**Target:** PCRF domain-containing protein from a Chloroflexota bacterium

Target sequence: MSGQDDLEAVKRYRELVLAYEALDEEIDEYIKARGGGSAAEGVDEMSPDEIVHYRDLSRRRDDLLNEMRILEQELHLNEDDDSASADG

Starting binder, a 92-residue minibinder: MEEFLEAFLRYLDDEDKEVVERFLRKFGSEPELRRLFKELVKELREKSREERRKFIKKLRKQIERIEKYNPNIPDRIIAVLWFMLRRLRALA

This is the structural model for those sequences.
Amino acid sequence: MSGQDDLEAVKRYRELVLAYEALDEEIDEYIKARGGGSAAEGVDEMSPDEIVHYRDLSRRRDDLLNEMRILEQELHLNEDDDSASADG
Amino acid sequence: MEEFLEAFLRYLDDEDKEVVERFLRKFGSEPELRRLFKELVKELREKSREERRKFIKKLRKQIERIEKYNPNIPDRIIAVLWFMLRRLRALA
Repeated sequence: MSGQDDLEAVKRYRELVLAYEALDEEIDEYIKARGGGSAAEGVDEMSPDEIVHYRDLSRRRDDLLNEMRILEQELHLNEDDDSASADG
Repeated sequence: MEEFLEAFLRYLDDEDKEVVERFLRKFGSEPELRRLFKELVKELREKSREERRKFIKKLRKQIERIEKYNPNIPDRIIAVLWFMLRRLRALA
């Protein structure tokens, strides 16, 4: 880890984490508004158009997660995870 | 462990610069942060989704305060803090 390239990667990683959090909150609020405060029940009460929108938001969230995972590998943030499934 | 989590949350809610500095003295190295992360994972697994999401919002705000009050903090430490937030949010 040589420093200057890490600075730019860390800055981008921070931005991705914040964007992911904001999008995840948007998804949660979207579902809760339709399910009376319960995320699981909200999905069951959506119209077809609402389901399409939910899926679009979820796809965007997954894309952010994928970008974060790439940077996590570049920054060696997953060193404890090199043991694969070591989550106790 | 719940008392440790509650004490940690009280530090995270405090906007005082001195309290943020004390946090960094205790948890401002990568080994200490990773140890803290493992303890938080254990505690949050047993909490409700709502409680976990509230904790994540508090943690995000405090990380932002840490950055604001400590502009010279190493970039690696910043990355570990946001990684911790991302991993804990995945549990929620």

Structures and outcomes here are all computed, not measured: each change in binding is read from how a structure prediction model scores that variant's interface.

## Trial 1: positions 53, 57 and 78

Q: On the binder's helix 4, arginine 53 to glutamate and lysine 57 to alanine; on helix 5, isoleucine 78 to valine. How does the trio compare with the starting design?

A: It is predicted to impair binding by a wide margin, so the starting design remains the current lead. Arg53 forms salt bridges with the target's Asp24 and Asp28; Glu53 has no steady contact. Lys57 had only a light touch on the target to lose, and residue 78 shifts its packing from the target's Val10 to its Arg14. A likely factor is charge, since glutamate is negative like the aspartates it faces, but the edits aren't separated.

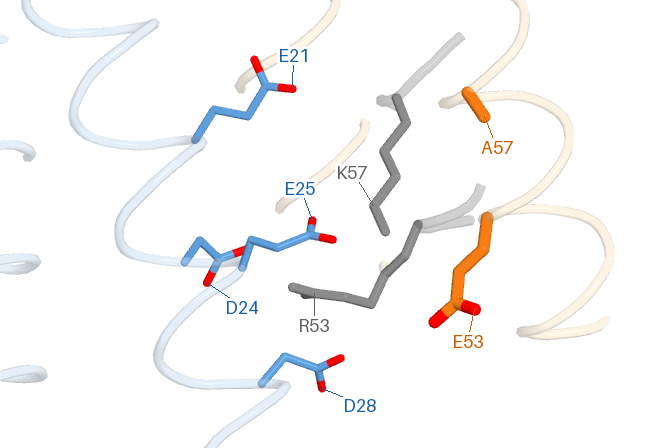
Arginine 53 to glutamate and lysine 57 to alanine, with the old side chains gray, the new ones orange and the target's Glu21, Asp24, Glu25 and Asp28 blue. These views use one predicted model apiece and draw its polar contacts as dashes; the text follows the consensus of the predictions, so the two can differ.

## Trial 2: positions 75 and 78

Q: What do two helix 5 edits, aspartate 75 to proline and isoleucine 78 to leucine, do together?

A: Predicted binding stays about the same, and the lead is unchanged. Pro75 still packs against the target's Leu7 and Val10 and adds Asp6. Leu78 touches Val10 more lightly than Ile78 did. The small gain and small loss may offset each other.

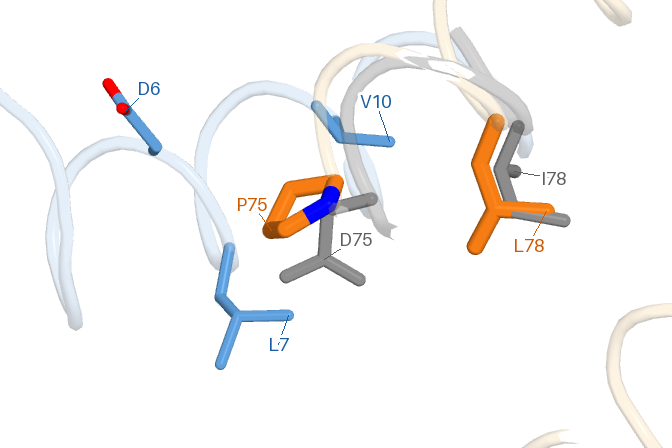
Aspartate 75 to proline and isoleucine 78 to leucine, near the target's Asp6, Leu7 and Val10.

## Trial 3: positions 76 and 89

Q: Still on helix 5, how does the binder fare with arginine 76 to isoleucine and arginine 89 to glutamate?

A: This pair is predicted to impair binding greatly, and neither edit is kept. The model no longer places the binder with confidence, so the new contacts can't be read. In the lead, Arg76 hydrogen-bonds to the backbone of the target's Leu75 and His76, while Arg89 forms salt bridges with its Glu21 and Asp24. Glutamate at 89 would probably be repelled by those acids, though the share of each edit is unknown.

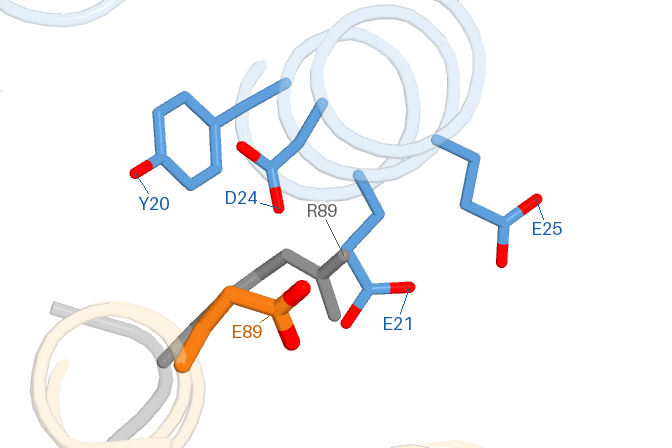
Arginine 89 to glutamate, near the target's Tyr20, Glu21, Asp24 and Glu25.

## Trial 4: positions 75, 83 and 89

Q: Aspartate 75 to proline returns, now with phenylalanine 83 to tyrosine and arginine 89 to histidine, all on helix 5. Where does this land?

A: The trio is predicted to improve binding, and all three edits carry forward in a new current lead. Tyr83 keeps Phe83's packing on the target's Tyr13, Glu72, Leu77 and Asn78, and adds packing and a hydrogen bond to Asp81. His89 gives up two salt bridges but packs on Tyr20 and Glu21. Pro75 keeps Leu7 and loses Val10. Tyrosine's hydroxyl, which phenylalanine lacks, may help, but no variant isolates it.

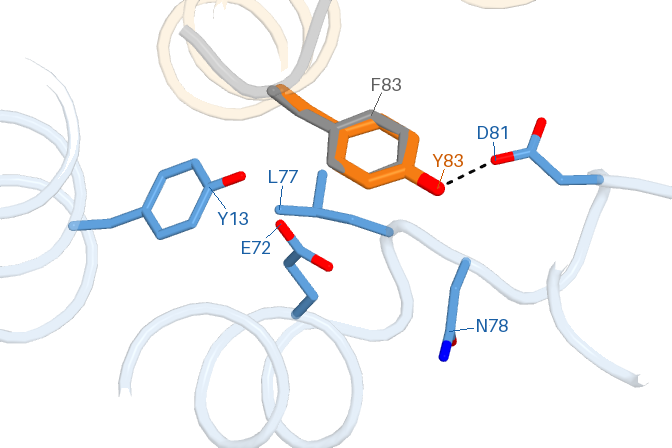
Phenylalanine 83 to tyrosine, near the target's Tyr13, Glu72, Leu77, Asn78 and Asp81.

## Trial 5: positions 53 and 86

Q: How does the new lead take arginine 53 to histidine on helix 4 and arginine 86 to glutamate on helix 5?

A: Badly: the pair is predicted to impair binding by a large amount, and the lead stands. His53 loses every steady contact, including salt bridges with the target's Asp24 and Glu25. Arg86 packs on Val17, Leu65 and Met68 and pairs with Glu72; Glu86 keeps only Met68. Swapping a positive charge for a negative one beside Glu72 is a plausible cause, alongside the loss at 53.

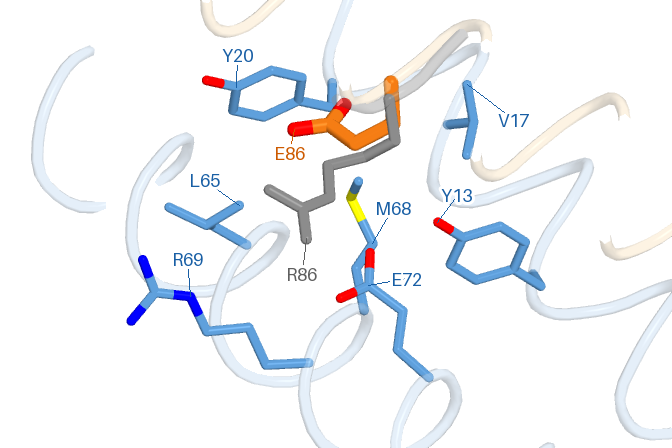
Arginine 86 to glutamate, near the target's Tyr13, Val17, Tyr20, Leu65, Met68, Arg69 and Glu72.

## Trial 6: positions 83 and 85

Q: What follows from tyrosine 83 to valine and leucine 85 to histidine, two edits close together on helix 5?

A: A large loss: the pair is predicted to impair binding severely, and the lead holds. Val83 still packs on the target's Tyr13, Glu72 and Leu77 but loses Asn78 and Asp81, including the hydrogen bond to Asp81. His85 stays packed on Val17. Elsewhere, the binder's Arg34 loses its hydrogen bond to the backbone of Leu77. Valine is smaller than tyrosine and has no ring or hydroxyl, which probably weakens this patch.

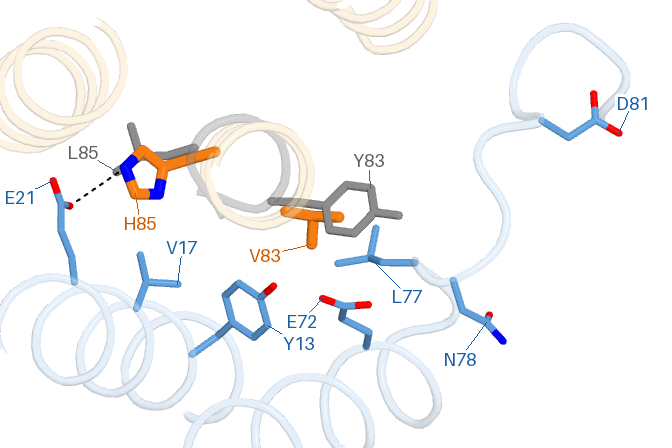
Tyrosine 83 to valine and leucine 85 to histidine, near the target's Tyr13, Val17, Glu21, Glu72, Leu77, Asn78 and Asp81.

## Trial 7: positions 30, 53 and 76

Q: The edits are glutamate 30 to arginine on helix 3, arginine 53 to glutamate on helix 4 and arginine 76 to methionine on helix 5. Do they suit the target?

A: Together they are predicted to impair binding heavily, so none is kept. Arg30 does gain something, hydrogen-bonding to the backbone of the target's Leu75 and His76. But Glu53 again has no steady contact, and Met76 packs on Leu75 without Arg76's hydrogen bonds. Arg34 and Tyr83 also lose hydrogen bonds. The new contacts at 30 seem unable to make up for the rest, perhaps because charge is again reversed at 53.

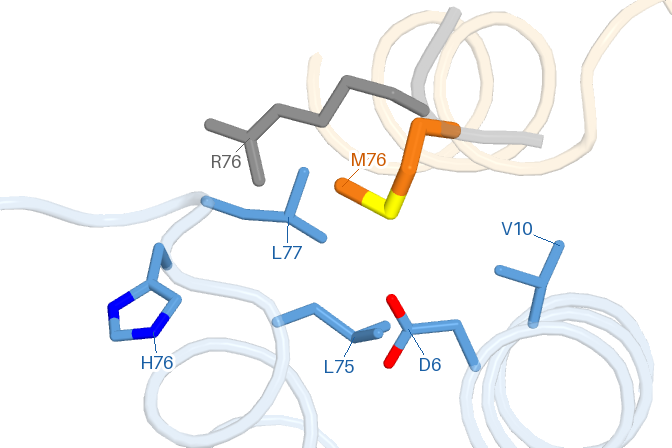
Arginine 76 to methionine, near the target's Asp6, Val10, Leu75, His76 and Leu77.

## Trial 8: positions 1 and 14

Q: Two loop residues, both away from the target, change here: methionine 1 to serine and aspartate 14 to alanine. Does anything move?

A: Yes. The pair is predicted to improve binding, and both edits join proline 75, tyrosine 83 and histidine 89 in the new current lead. Neither position has a steady target contact before or after, so the contacts don't explain the gain, and nothing shows which edit matters.

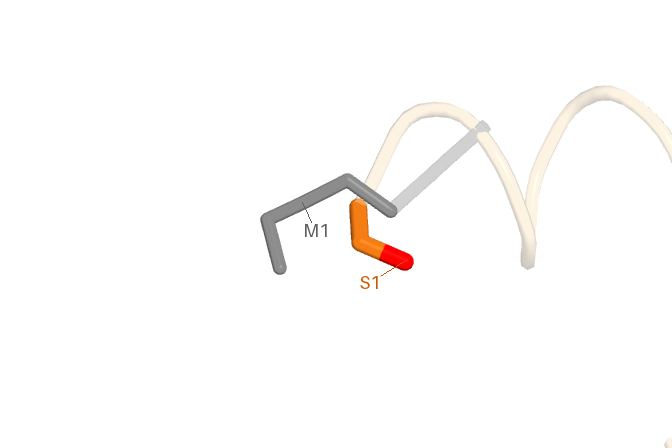
Methionine 1 to serine, with no target residue close enough to be drawn.

## Trial 9: positions 6 and 79

Q: What is the effect of glutamate 6 to arginine on helix 1 with alanine 79 to glycine on helix 5?

A: Next to none: predicted binding is about level with the lead, which stays. Residue 6 has no steady contact in either form. Ala79 packs on the target's Val10 and Leu77, while Gly79 only grazes them and Tyr13. Alanine's side chain is a single methyl group, so there is little to lose.

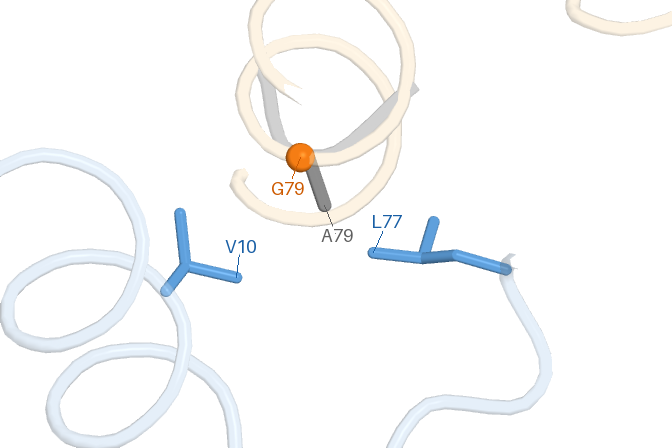
Alanine 79 to glycine, near the target's Val10 and Leu77.

## Trial 10: positions 38, 67 and 83

Q: Lysine 38 to proline on helix 3, glutamate 67 to arginine on helix 4, tyrosine 83 to lysine on helix 5: how does this set fare?

A: It is predicted to impair binding by a wide margin, and the lead is kept. The binder's placement becomes too uncertain to read new contacts. In the lead, Glu67 forms a salt bridge with the target's Arg14, and Tyr83 packs on Tyr13, Glu72 and Leu77; Lys38 touches nothing steadily. Arginine at 67 would set like charges against each other, one likely contributor among three edits.

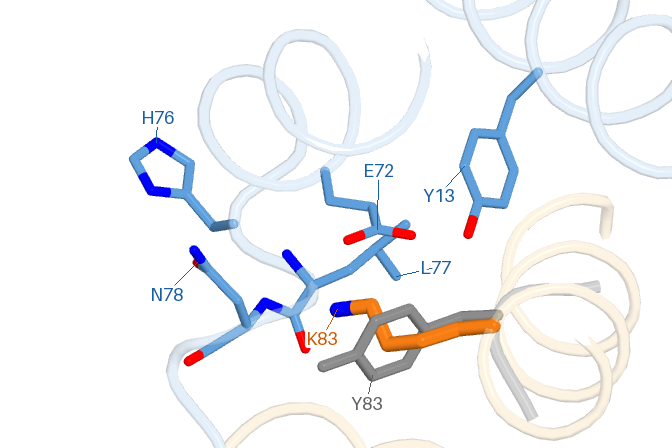
Tyrosine 83 to lysine, laid onto the earlier design's pose, near the target's Tyr13, Glu72, His76, Leu77 and Asn78.

## Trial 11: positions 4 and 79

Q: Alanine 79 to glycine comes back, this time with phenylalanine 4 to leucine on helix 1. What changes?

A: Very little; predicted binding is again about the same, and the lead stays. Residue 4 has no steady target contact in either form. Gly79 once more swaps packing on the target's Val10 and Leu77 for a light touch, apparently a small loss.

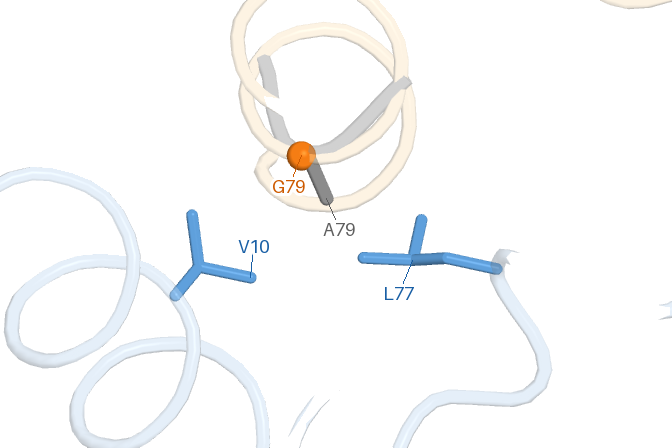
Alanine 79 to glycine with the target's Val10 and Leu77, as modelled in this variant.

## Trial 12: positions 83 and 86

Q: Can helix 5 take two larger aromatic edits, tyrosine 83 to tryptophan and arginine 86 to tyrosine?

A: Predicted binding holds about level, so the lead remains. Trp83 keeps the packing on the target's Tyr13, Glu72 and Leu77 and adds a hydrogen bond to Asn78. Tyr86 loses the salt bridge with Glu72 but still packs on Val17, Leu65 and Met68, and adds Tyr20. Aromatic bulk may make up for the lost charge.

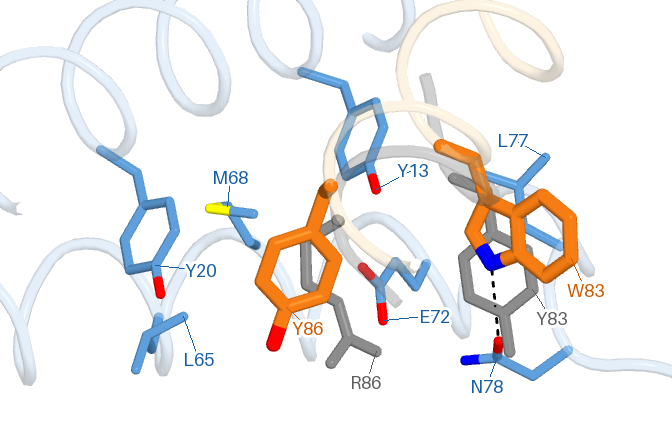
Tyrosine 83 to tryptophan and arginine 86 to tyrosine, near the target's Tyr13, Tyr20, Leu65, Met68, Glu72, Leu77 and Asn78.

## Trial 13: positions 24, 26 and 79

Q: With alanine 79 to glycine come two helix 2 edits, leucine 24 to isoleucine and lysine 26 to arginine. What is the result?

A: There is no real change in predicted binding, and the lead stays put. Positions 24 and 26 make no steady target contact, and both edits keep the character of the side chain. Gly79 again only brushes the target's Val10, Tyr13 and Leu77.

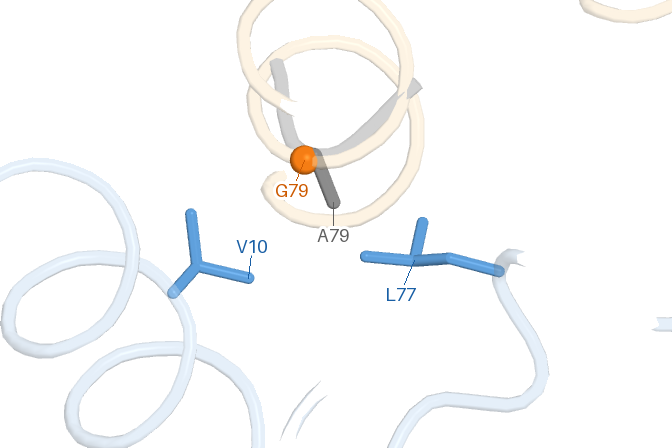
Alanine 79 to glycine beside the target's Val10 and Leu77, here in the variant with edits at 24 and 26.

## Trial 14: positions 76 and 82

Q: On helix 5, arginine 76 to tryptophan and tryptophan 82 to glutamine. How does the pair do?

A: It is predicted to impair binding, and the lead is retained. Trp82 packs on the target's Tyr13, Arg14, Val17 and Leu18; Gln82 keeps only the first two. Trp76 makes no steady contact, losing Arg76's hydrogen bonds to the backbone of Leu75 and His76. Glutamine is smaller and polar, so it probably suits Val17 and Leu18 poorly, but the loss can't be split between the edits.

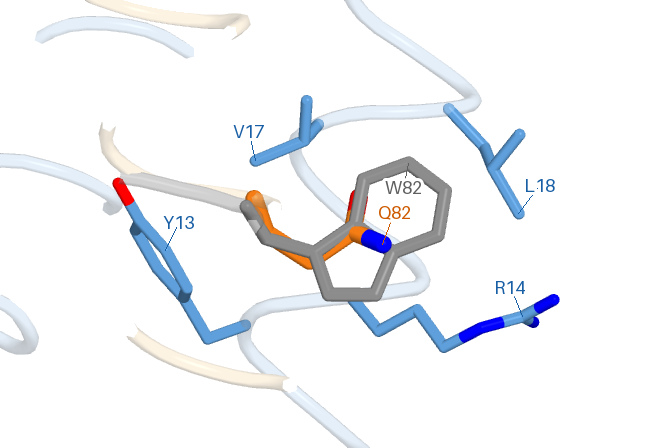
Tryptophan 82 to glutamine, near the target's Tyr13, Arg14, Val17 and Leu18.

## Trial 15: positions 60, 79 and 86

Q: What do arginine 60 to tyrosine on helix 4 and alanine 79 to valine and arginine 86 to lysine on helix 5 add up to?

A: The set is predicted to impair binding, and the lead is unchanged. Tyr60 still packs on the target's Leu18 but loses the salt bridge with Glu21, which an uncharged side chain can't form. Val79 keeps its neighbors and adds Tyr13. Lys86 keeps the salt bridge with Glu72 but loses packing on Leu65. Arg53 also drops two of its salt bridges. No single edit can be blamed.

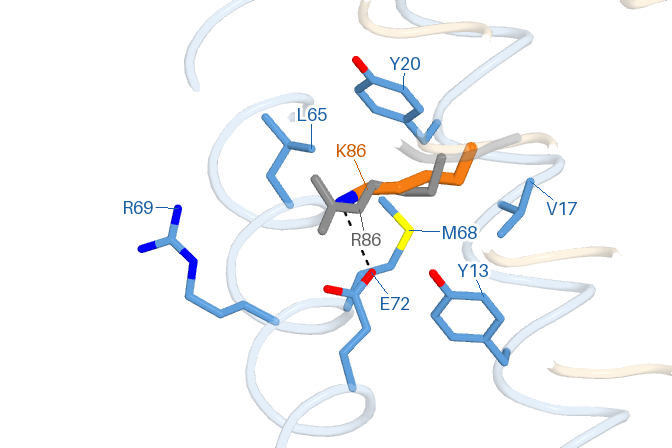
Arginine 86 to lysine, near the target's Tyr13, Val17, Tyr20, Leu65, Met68, Arg69 and Glu72.

## Trial 16: positions 38, 83 and 87

Q: Lysine 38 to tyrosine on helix 3 joins tyrosine 83 to arginine and arginine 87 to leucine on helix 5. Better, worse or even?

A: Worse: the trio is predicted to impair binding, so the lead continues. Residues 38 and 87 have no steady target contact before or after. Arg83 looks well placed, packing on the target's Tyr13, Glu72, Leu77 and Asn78 with a salt bridge to Glu72. Yet Arg34 loses its hydrogen bond to the backbone of Leu77, and Arg86 its packing on Val17. The contacts explain the drop only in part.

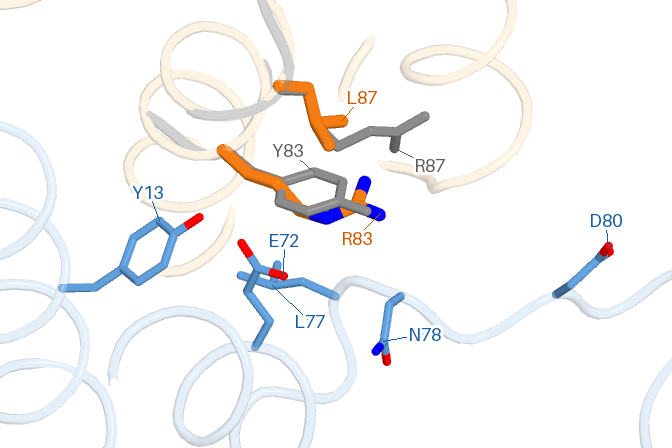
Tyrosine 83 to arginine and arginine 87 to leucine, near the target's Tyr13, Glu72, Leu77, Asn78 and Asp80.

## Trial 17: positions 53, 64 and 83

Q: How does the lead respond to arginine 53 to valine and glutamate 64 to asparagine on helix 4, plus tyrosine 83 to phenylalanine on helix 5?

A: The combination is predicted to impair binding, and the lead stays. Val53 has no steady contact, where Arg53 had salt bridges with the target's Asp24, Glu25 and Asp28. Asn64 gains a hydrogen bond to Arg14, and Phe83 keeps tyrosine's packing and adds Asn78. The loss of charge at 53 is the likeliest reason, though not an isolated one.

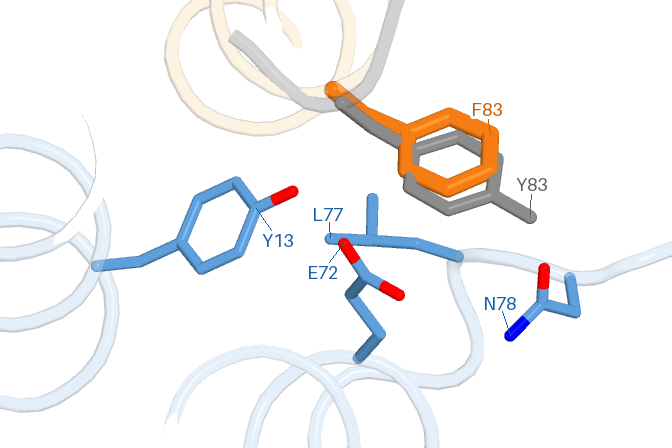
Tyrosine 83 to phenylalanine, near the target's Tyr13, Glu72, Leu77 and Asn78.

## Trial 18: positions 75 and 87

Q: Where do proline 75 to tyrosine and arginine 87 to glutamine, both on helix 5, leave the design?

A: About where it was: predicted binding is essentially unchanged, and the lead is kept. Tyr75 touches the target's Leu7 and Val10 as lightly as Pro75 did, and residue 87 has no steady contact in either form. Both positions appear to sit at the margin of the interface.

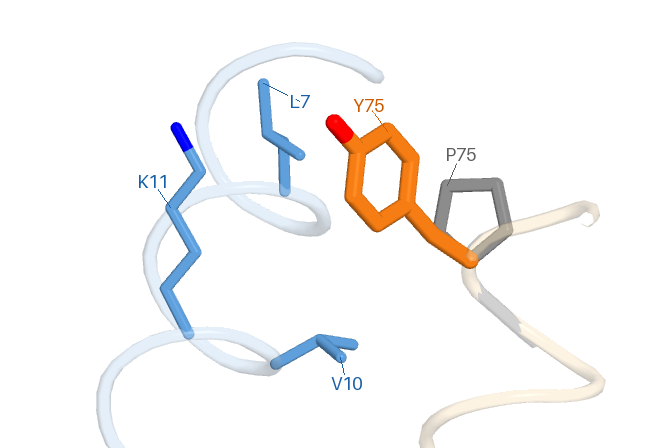
Proline 75 to tyrosine, near the target's Leu7, Val10 and Lys11.

## The best design overall

The lead from trial 8 is the overall best, with predicted binding far better than the starting design's. It carries serine 1, alanine 14, proline 75, tyrosine 83 and histidine 89.

Final sequence: SEEFLEAFLRYLDAEDKEVVERFLRKFGSEPELRRLFKELVKELREKSREERRKFIKKLRKQIERIEKYNPNIPPRIIAVLWYMLRRLHALA

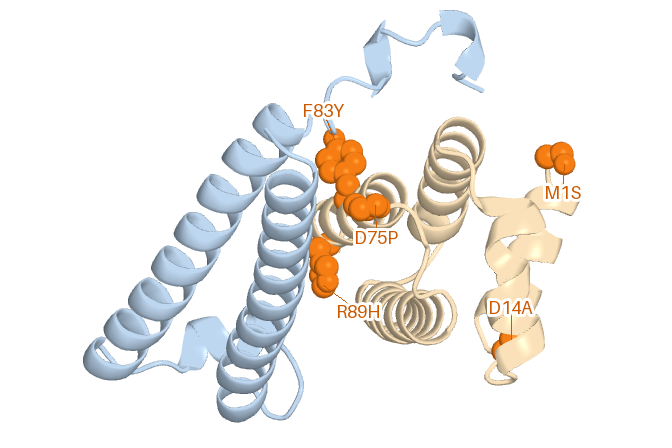
The whole final complex, with the target pale blue, the binder pale orange and the side chains that differ from the start shown as orange spheres.

## What this target wants from a binder

The predictions favor positive charge on helix 4 facing the target's acidic stretch, Glu21 to Asp28. Arginine 53 is the clearest case: glutamate, histidine and valine all lose its contacts, and every set containing them scores worse, though always with other edits. Arginine 60 plausibly plays a similar role at Glu21. Glutamate 67 suits the target's Arg14, and reversing its charge is best avoided.

On helix 5, the predictions favor a broad aromatic at 82, over Val17 and Leu18, and an aromatic at 83, against Tyr13, Glu72 and Leu77. At 83, tyrosine and tryptophan both do well, while valine, lysine and arginine appear only in sets that score worse. Phenylalanine keeps the packing, and its cost is unclear. Arginine 76 is worth keeping for its hydrogen bonds to the backbone of Leu75 and His76; isoleucine, methionine and tryptophan all appear in losing sets. Position 86 needs reach and packing: arginine fits, tyrosine is tolerated beside tryptophan 83, and glutamate looks like a poor choice next to Glu72. At 89, histidine belongs to the best design, while glutamate appears only in a set that fares far worse.

Positions 75 and 79 are more forgiving: proline or tyrosine serves at 75, and glycine at 79 costs little. Finally, the gain from the two loop edits is a reminder that contacts don't account for everything the model rewards.